The starting design is an antibody Fv directed at an ISL3 family transposase from Rhodoblastus, possibly a single domain of it. Its heavy chain covers a hydrophobic patch, and loops from both chains flank an aromatic, arginine-rich stretch near the end of the target sequence. All structures and binding outcomes here are computed, not measured.

Target: MAESAPPTIADLKRMGLTGVLPLCRDCKHSGAVDFDALHLPDDTPFPLILRARRFRCEHCGSRDCQVTPDWRNYRASGMGR

Starting design: VH: QVQLQQSGPELVRPGASVKMSCKASGYTSPLYPLHWVKQRPGQALEWIGMIAPAFGFLTLNQKFRGKATLNVDKSSNTAYMQLSSLTSEDSAVYYCARQERKFDYWGQGTTLTVSS VL: DIQMTQSPASLSASVGETVTITCRASENIKNYLTWYQQKQGKSPQLLVYNANNLAEGVPSRFSGSGSGTQFSLKINSLQPEDFGGYFCQHLDTQLSTFGGGTKLEVK

This is the structural model for those sequences.
Amino acid sequence: MAESAPPTIADLKRMGLTGVLPLCRDCKHSGAVDFDALHLPDDTPFPLILRARRFRCEHCGSRDCQVTPDWRNYRASGMGR
Amino acid sequence: QVQLQQSGPELVRPGASVKMSCKASGYTSPLYPLHWVKQRPGQALEWIGMIAPAFGFLTLNQKFRGKATLNVDKSSNTAYMQLSSLTSEDSAVYYCARQERKFDYWGQGTTLTVSS
Amino acid sequence: DIQMTQSPASLSASVGETVTITCRASENIKNYLTWYQQKQGKSPQLLVYNANNLAEGVPSRFSGSGSGTQFSLKINSLQPEDFGGYFCQHLDTQLSTFGGGTKLEVK
Repeated sequence: MAESAPPTIADLKRMGLTGVLPLCRDCKHSGAVDFDALHLPDDTPFPLILRARRFRCEHCGSRDCQVTPDWRNYRASGMGR
Repeated sequence: QVQLQQSGPELVRPGASVKMSCKASGYTSPLYPLHWVKQRPGQALEWIGMIAPAFGFLTLNQKFRGKATLNVDKSSNTAYMQLSSLTSEDSAVYYCARQERKFDYWGQGTTLTVSS
Repeated sequence: DIQMTQSPASLSASVGETVTITCRASENIKNYLTWYQQKQGKSPQLLVYNANNLAEGVPSRFSGSGSGTQFSLKINSLQPEDFGGYFCQHLDTQLSTFGGGTKLEVK
């Protein structure tokens, strides 16, 4: 049985996503980070984004952030209209 | 053509646990989250949570923490939801759904009845 | 958390009439609003995504509008199959929120 490779930034872009969403576990503040602002190659696997960039909460300064794809806006993208 | 197939109805006693399943009958993209939704008779939809194993991601509605457990068995490509410490308030239809960009795939619902 | 307030909760209308259902978000959600139809005993069916895009196969008598905090679903020239439930949804990364629903009944 073949295991799937982790999705890359390119895969996320094809799904209509525009960035990642760091969510502060301490104060629940979040702010989207567009993929271009990460300055990572498009073939970067999603788990490596978490290793390559250390997110800090803009509100309280915490480094305890969960980072997810930004699931709020993928239907809103103009791609595939 | 593609449908999420959910396990059959459950009748259980208060205090028990139940595990229900959700499996696609054809291809849907597993990169989109799979959602679980509760609906009591005549009531609005209530979001339980979502799971996206490709991203190591699981989020639960705070109301369902300690109540619902979400998992995916990759070998069978089947999603599961377990509900614990059941009460009559848990009696509802439960849906799984994968909400892609322009298409939704919803299961037919699993009816849970908790009766003493 | 974002609250979605849907109105009216119940609406009576005749075939051929035009009706409008609204959802209000407690904060700006841009156009990230989805509308569903739900017939009695059935799972929801997608009608409108991104506030104003009609889903595949949905009749053109349905339309969505709005942005920010106020959204509407309009059904022109009601048909018998249009009676049933209607819900709006907003998806946040940590929480999906549904409106309370509107039951559209034949007068």

Numbering is sequential along each chain, not an antibody scheme, and residues without a chain label belong to the target. Heavy-chain F55 packs against P7, L12, F46, P69 and W71. Heavy-chain CDR3 runs along Y74, R75, S77 and G80, while the light chain meets L21, L23, W71, R72, N73 and A76. Each variant is built on and compared with the template, the best design so far.

The first variant pairs heavy-chain A54G, in CDR2, with R101K, in CDR3. The alanine touches P7, and the arginine lies against Y74 and hydrogen-bonds to S77. One would expect this variant to bind much more weakly than the template. It has no reliable pose, so the loss cannot be traced to either edit.

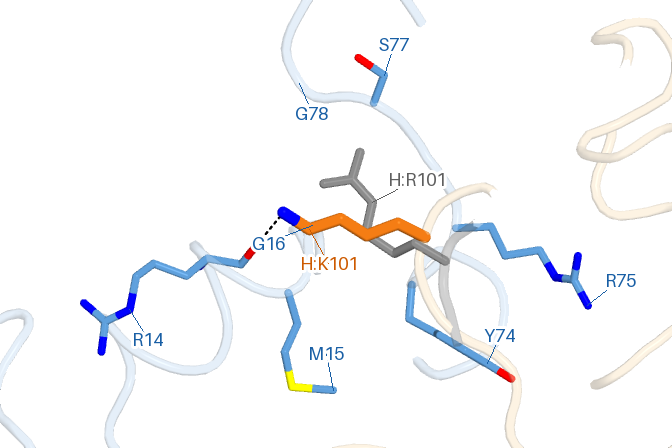
Heavy-chain R101K near Y74, R75 and S77, with the old side chain gray, the new one orange and target residues blue. Here and below, any dashes link polar atoms that lie close in one sampled model; the discussion ignores those that don't recur across predictions.

Consider heavy-chain A54G, which removes the methyl group on P7, with light-chain N31K, at a CDR1 position without a steady contact. Predicted affinity is lowered, and the pose is uncertain. Glycine may loosen CDR2, or the added positive charge may suit this arginine-rich surface poorly.

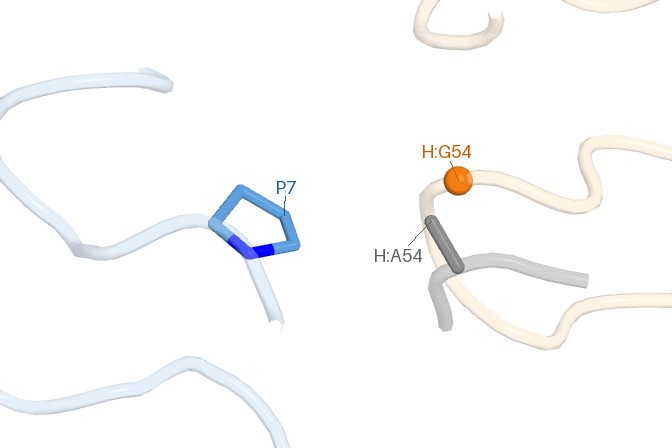
Heavy-chain A54G beside P7.

Light-chain Y32K replaces a CDR1 ring lying on R72 and N73, and light-chain T93D replaces a CDR3 threonine touching L21 and W71. With these edits, the binder is predicted to bind less strongly. No dependable pose emerges, but both charges look ill placed: lysine beside an arginine, and aspartate against hydrophobic side chains.

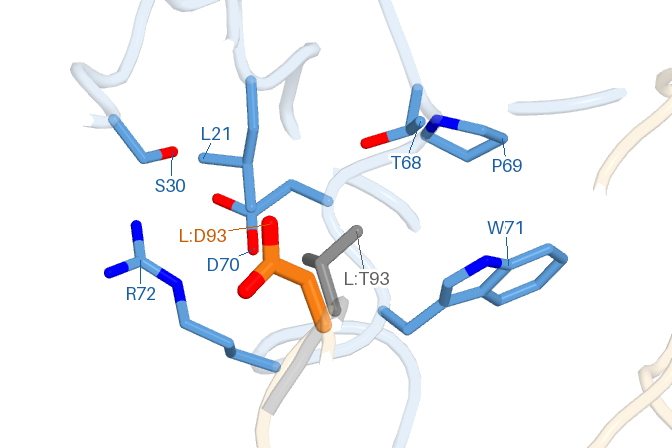
Light-chain T93D among L21, D70, W71 and R72.

Heavy-chain K102E reverses the charge of a CDR3 lysine that touches G80 and hydrogen-bonds to its backbone. One would expect much weaker binding than the template's. The model cannot place this variant with confidence. Glutamate may disturb the loop, which already carries heavy-chain E100 and D104, though the contacts do not establish a cause.

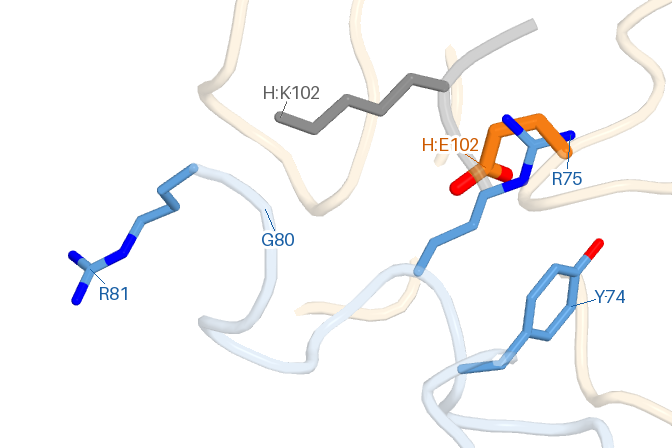
Heavy-chain K102E near R75, G80 and R81, laid onto the template's pose.

Consider heavy-chain A54G, again at the P7 contact, with light-chain Q94N, which shortens a CDR3 side chain resting on L23. Computed affinity falls, and the pose is unsettled. All three variants containing this glycine fare poorly, which makes it suspect, but it never appears alone.

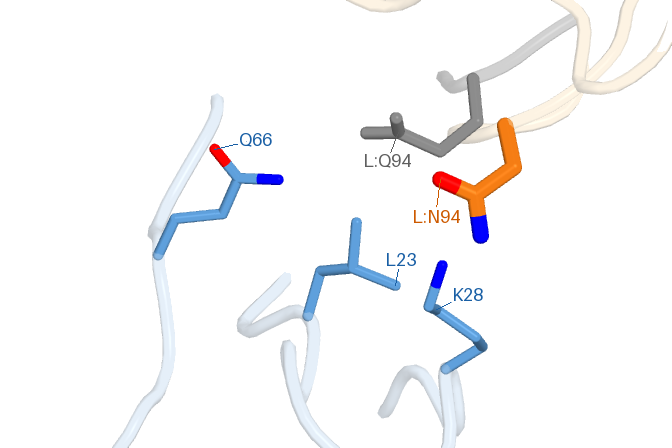
Light-chain Q94N near L23, K28 and Q66.

Heavy-chain Q99N shortens a CDR3 residue whose backbone hydrogen-bonds to Y74, and heavy-chain K102G removes the side chain reaching G80. So edited, the binder is predicted to bind more strongly, and it becomes the template. The asparagine hydrogen-bonds to the backbone of W71, while the glycine makes no steady contact. Heavy-chain M50 now meets W71, E100 meets Y74, and R101 bonds to the backbone of R75, although heavy-chain Y32 loses Y74 and its bond to M15. The loop seems to settle differently, and the G80 contact appears dispensable. Neither edit can take sole credit.

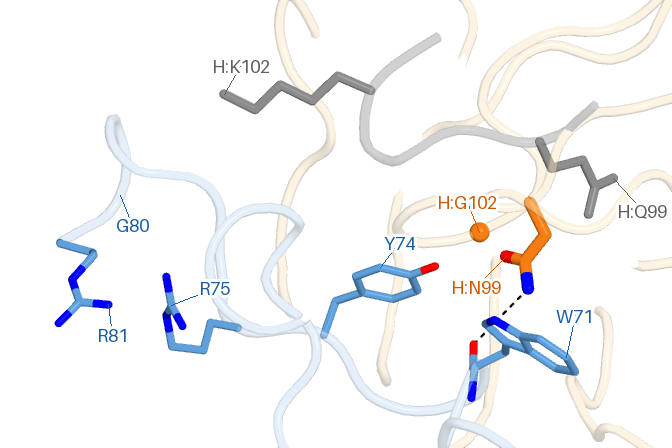
Heavy-chain Q99N and K102G with W71, Y74, R75 and G80.

Heavy-chain E100H and R101K alter two CDR3 neighbors that both touch Y74, the arginine also touching S77 and bonding to the backbone of R75. One would expect tighter binding from this variant, which becomes the template. The histidine keeps Y74 and hydrogen-bonds to the backbone of M15, while the lysine packs on Y74 and bonds to it through its own backbone. Light-chain D92 gains a salt bridge with R72, but the bond from heavy-chain N99 to W71 goes. Histidine plausibly helps by offering both a ring and a hydrogen-bond donor, though its effect is not isolated.

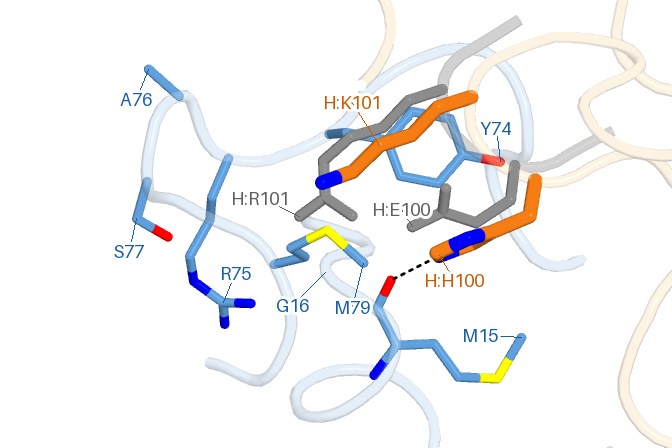
Heavy-chain E100H and R101K near M15, Y74, R75 and S77.

Consider light-chain D92E, which lengthens the CDR3 acid paired with R72. Predicted affinity is essentially unchanged, and the template stays. Glutamate forms the same salt bridge, probably because the flexible arginine accommodates either length.

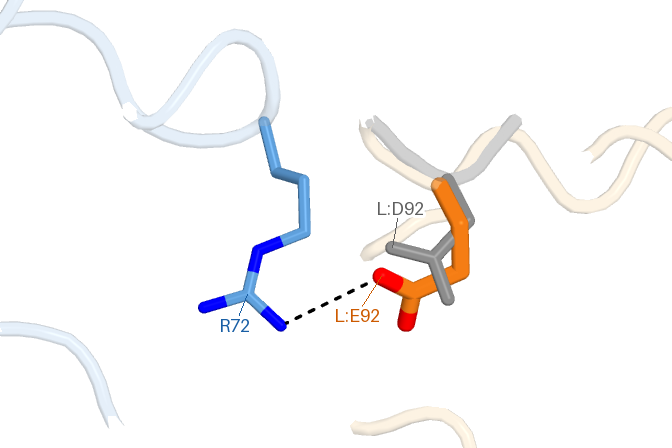
Light-chain D92E beside R72.

Heavy-chain F55L replaces the CDR2 ring set among P7, L12, F46, P69 and W71, and heavy-chain K101N shortens the lysine on Y74. The edited binder is predicted to bind far less strongly, and it has no reliable pose. Leucine may fill the hydrophobic patch less completely, and asparagine offers Y74 less aliphatic surface, so either edit could be responsible.

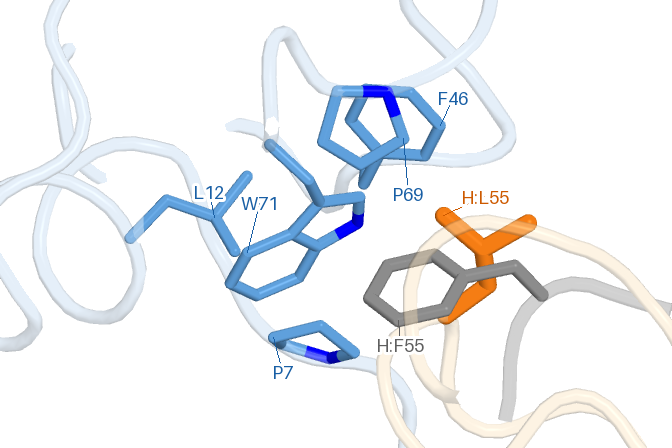
Heavy-chain F55L among P7, L12, F46, P69 and W71.

Light-chain T93V and Q94L remove polar groups from CDR3, where the threonine touches L21, D70, W71 and R72 and the glutamine hydrogen-bonds to Q66. One would expect this variant to bind much more weakly. The valine packs on L21, T68, W71 and R72, but the leucine only grazes L23 and Q66. The pose shifts, and heavy-chain H100 and K101 lose interactions with Y74. Leucine cannot make the bond to Q66, which may contribute to the shift.

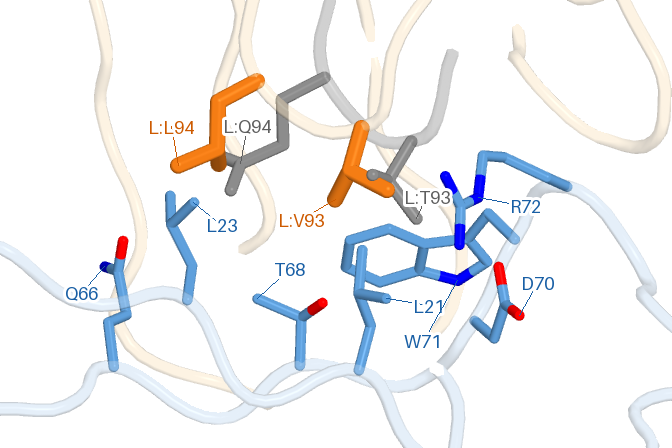
Light-chain T93V and Q94L near L21, L23, Q66 and W71.

Consider heavy-chain H100Q and K101P, which replace two CDR3 residues on Y74, the histidine also bonding to M15. Modelled affinity drops sharply, and no trustworthy pose remains. Glutamine lacks the ring, and proline restricts the backbone and has no amide hydrogen to donate, so both could weaken the hold on Y74.

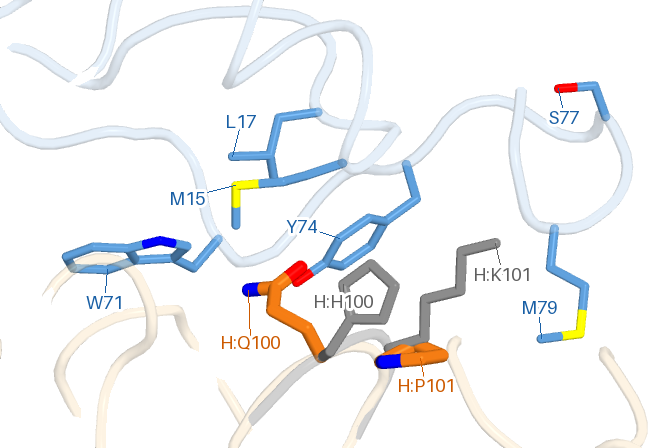
Heavy-chain H100Q and K101P near M15 and Y74, laid onto the template's pose.

Heavy-chain P33V replaces the CDR1 proline that rests against W71. With this edit alone, the binder is predicted to bind far less strongly, and its pose is uncertain. Since valine is also small and hydrophobic, proline probably matters for its ring, which can stack on tryptophan and fix the loop's shape.

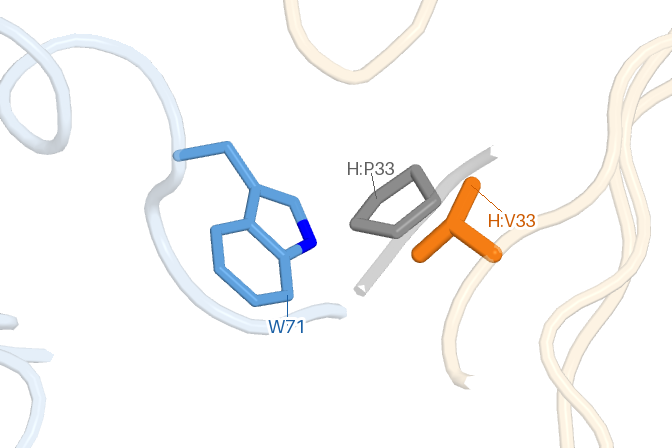
Heavy-chain P33V beside W71.

Light-chain T93V, on its own, swaps a hydroxyl for a methyl at the position touching L21, D70, W71 and R72. One would expect tighter binding, and this variant becomes the template. Valine keeps all those contacts except D70. Heavy-chain F57 gains L23 and W71, and heavy-chain N99 regains its bond to W71, while several other heavy-chain contacts lapse. A nonpolar side chain of the same shape likely suits L21 and W71 better. The result also points to light-chain Q94L as the liability in the earlier pair.

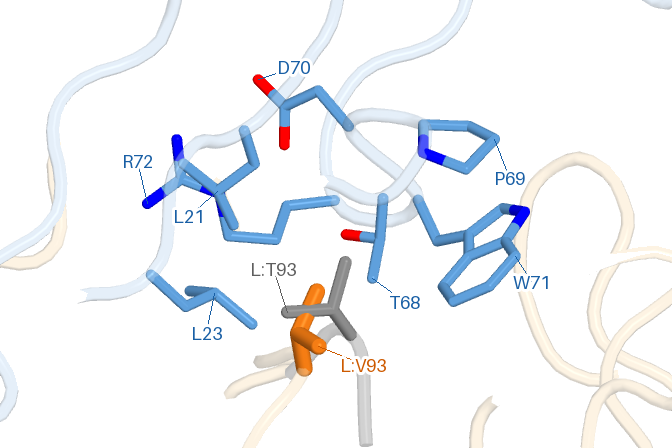
Light-chain T93V among L21, D70, W71 and R72.

Consider heavy-chain G56N, at a CDR2 glycine that brushes Q66, with light-chain L91I, at a CDR3 leucine packed on R72. Predicted affinity is neither clearly raised nor lowered, so the template stays. The asparagine finds no steady partner and the isoleucine only skims W71 and R72, suggesting that neither adds useful surface.

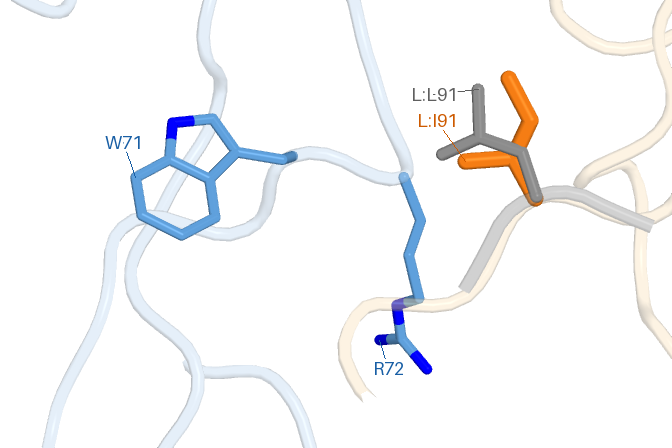
Light-chain L91I beside W71 and R72.

Heavy-chain P53S changes a CDR2 proline with no steady contact, and light-chain L91I again replaces the leucine on R72. The edited binder is predicted to bind about as strongly, and it is not kept. The serine stays clear of the target, the isoleucine touches only lightly, and light-chain V93 loses R72. This proline seems less important than the one on W71.

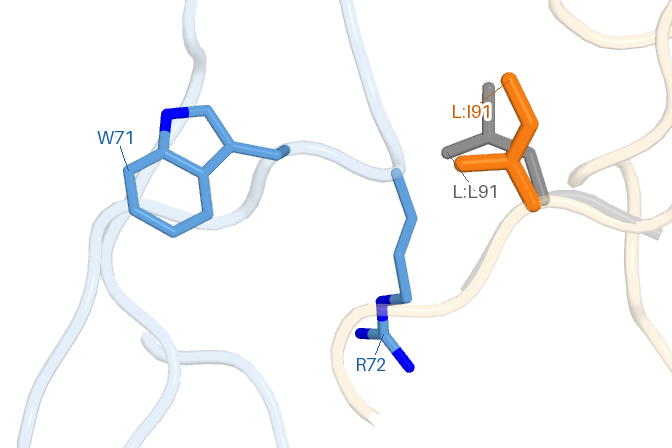
Light-chain L91I near W71 and R72.

Heavy-chain Y32N shrinks the CDR1 residue covering M15, and light-chain L91W enlarges the one on R72. One would expect weaker binding than the template's. The tryptophan packs on W71 and R72, but the asparagine scarcely reaches M15, and heavy-chain N99 and H100 lose their hydrogen bonds to the target backbone. Either the uncovered methionine or the added bulk could unseat heavy-chain CDR3.

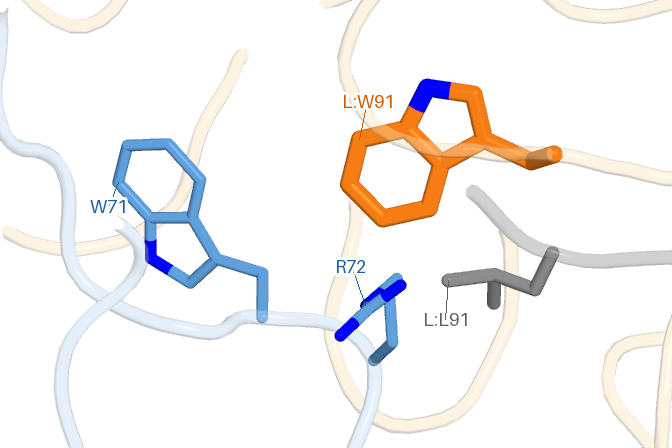
Light-chain L91W against W71 and R72.

Consider light-chain L91I alone, replacing the leucine on R72. Computed affinity is about the same, and the template stays. Isoleucine again just grazes W71 and R72, so close packing here seems to add little. By inference, heavy-chain G56N and P53S are also roughly neutral.

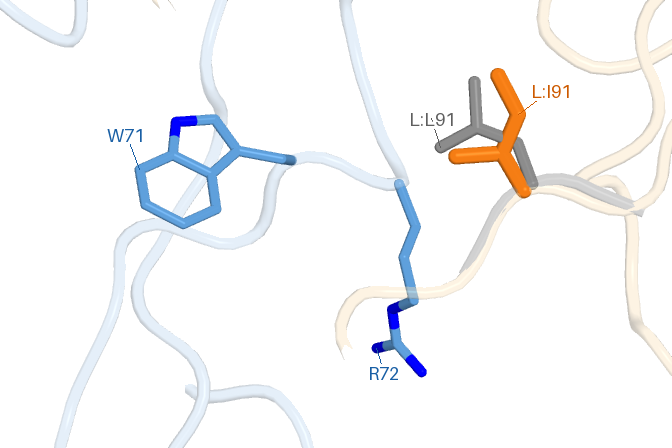
Light-chain L91I with W71 and R72.

Heavy-chain P30T replaces a CDR1 proline that has no steady target contact. With this edit, the binder is predicted to bind less strongly. The threonine makes no steady contact either, but elsewhere some contacts form and others go, including the bond from heavy-chain N99 to W71 and the packing of heavy-chain F57 on L23. Direct contacts do not explain the loss, which may reflect a less rigid loop.

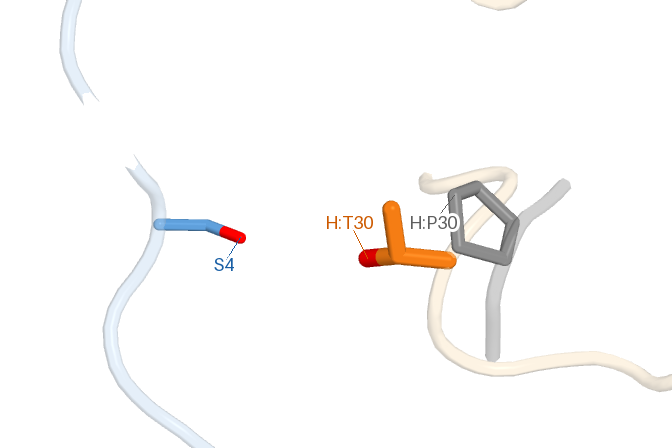
Heavy-chain P30T near S4.

The best design carries heavy-chain Q99N, E100H, R101K and K102G with light-chain T93V. It is predicted to bind far better than the starting design, with a confidently modelled interface.

Final design: VH: QVQLQQSGPELVRPGASVKMSCKASGYTSPLYPLHWVKQRPGQALEWIGMIAPAFGFLTLNQKFRGKATLNVDKSSNTAYMQLSSLTSEDSAVYYCARNHKGFDYWGQGTTLTVSS VL: DIQMTQSPASLSASVGETVTITCRASENIKNYLTWYQQKQGKSPQLLVYNANNLAEGVPSRFSGSGSGTQFSLKINSLQPEDFGGYFCQHLDVQLSTFGGGTKLEVK

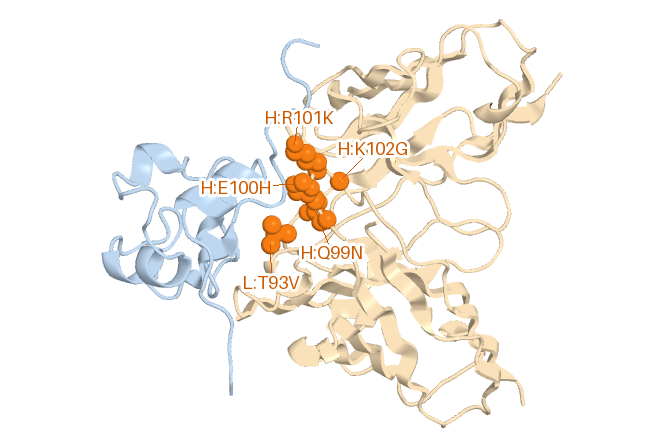
The final complex, with the target pale blue, the binder pale orange and side chains that differ from the start as orange spheres.

The predictions favor a binder that surrounds W71 with nonpolar side chains: heavy-chain P33, M50, F55 and F57, and light-chain V93. The clearest single-edit evidence supports proline at heavy-chain 33 and valine at light-chain 93. The best design also keeps aromatic rings at heavy-chain 55, in the hydrophobic patch, and heavy-chain 32, over M15. In heavy-chain CDR3, the favored combination is asparagine at 99 and histidine at 100 bonding to the target backbone, lysine at 101 along Y74, and glycine at 102. Light-chain Y32, Y49 and N50 add hydrogen bonds between R72 and S77, while light-chain 91 tolerates leucine or isoleucine and 92 either acid.

The predictions disfavor glutamate at heavy-chain 102, valine at heavy-chain 33, threonine at heavy-chain 30 and, by inference, leucine at light-chain 94. Paired edits add weaker warnings against glycine at heavy-chain 54, leucine at heavy-chain 55, proline or asparagine at heavy-chain 101, lysine at light-chain 32 and aspartate at light-chain 93.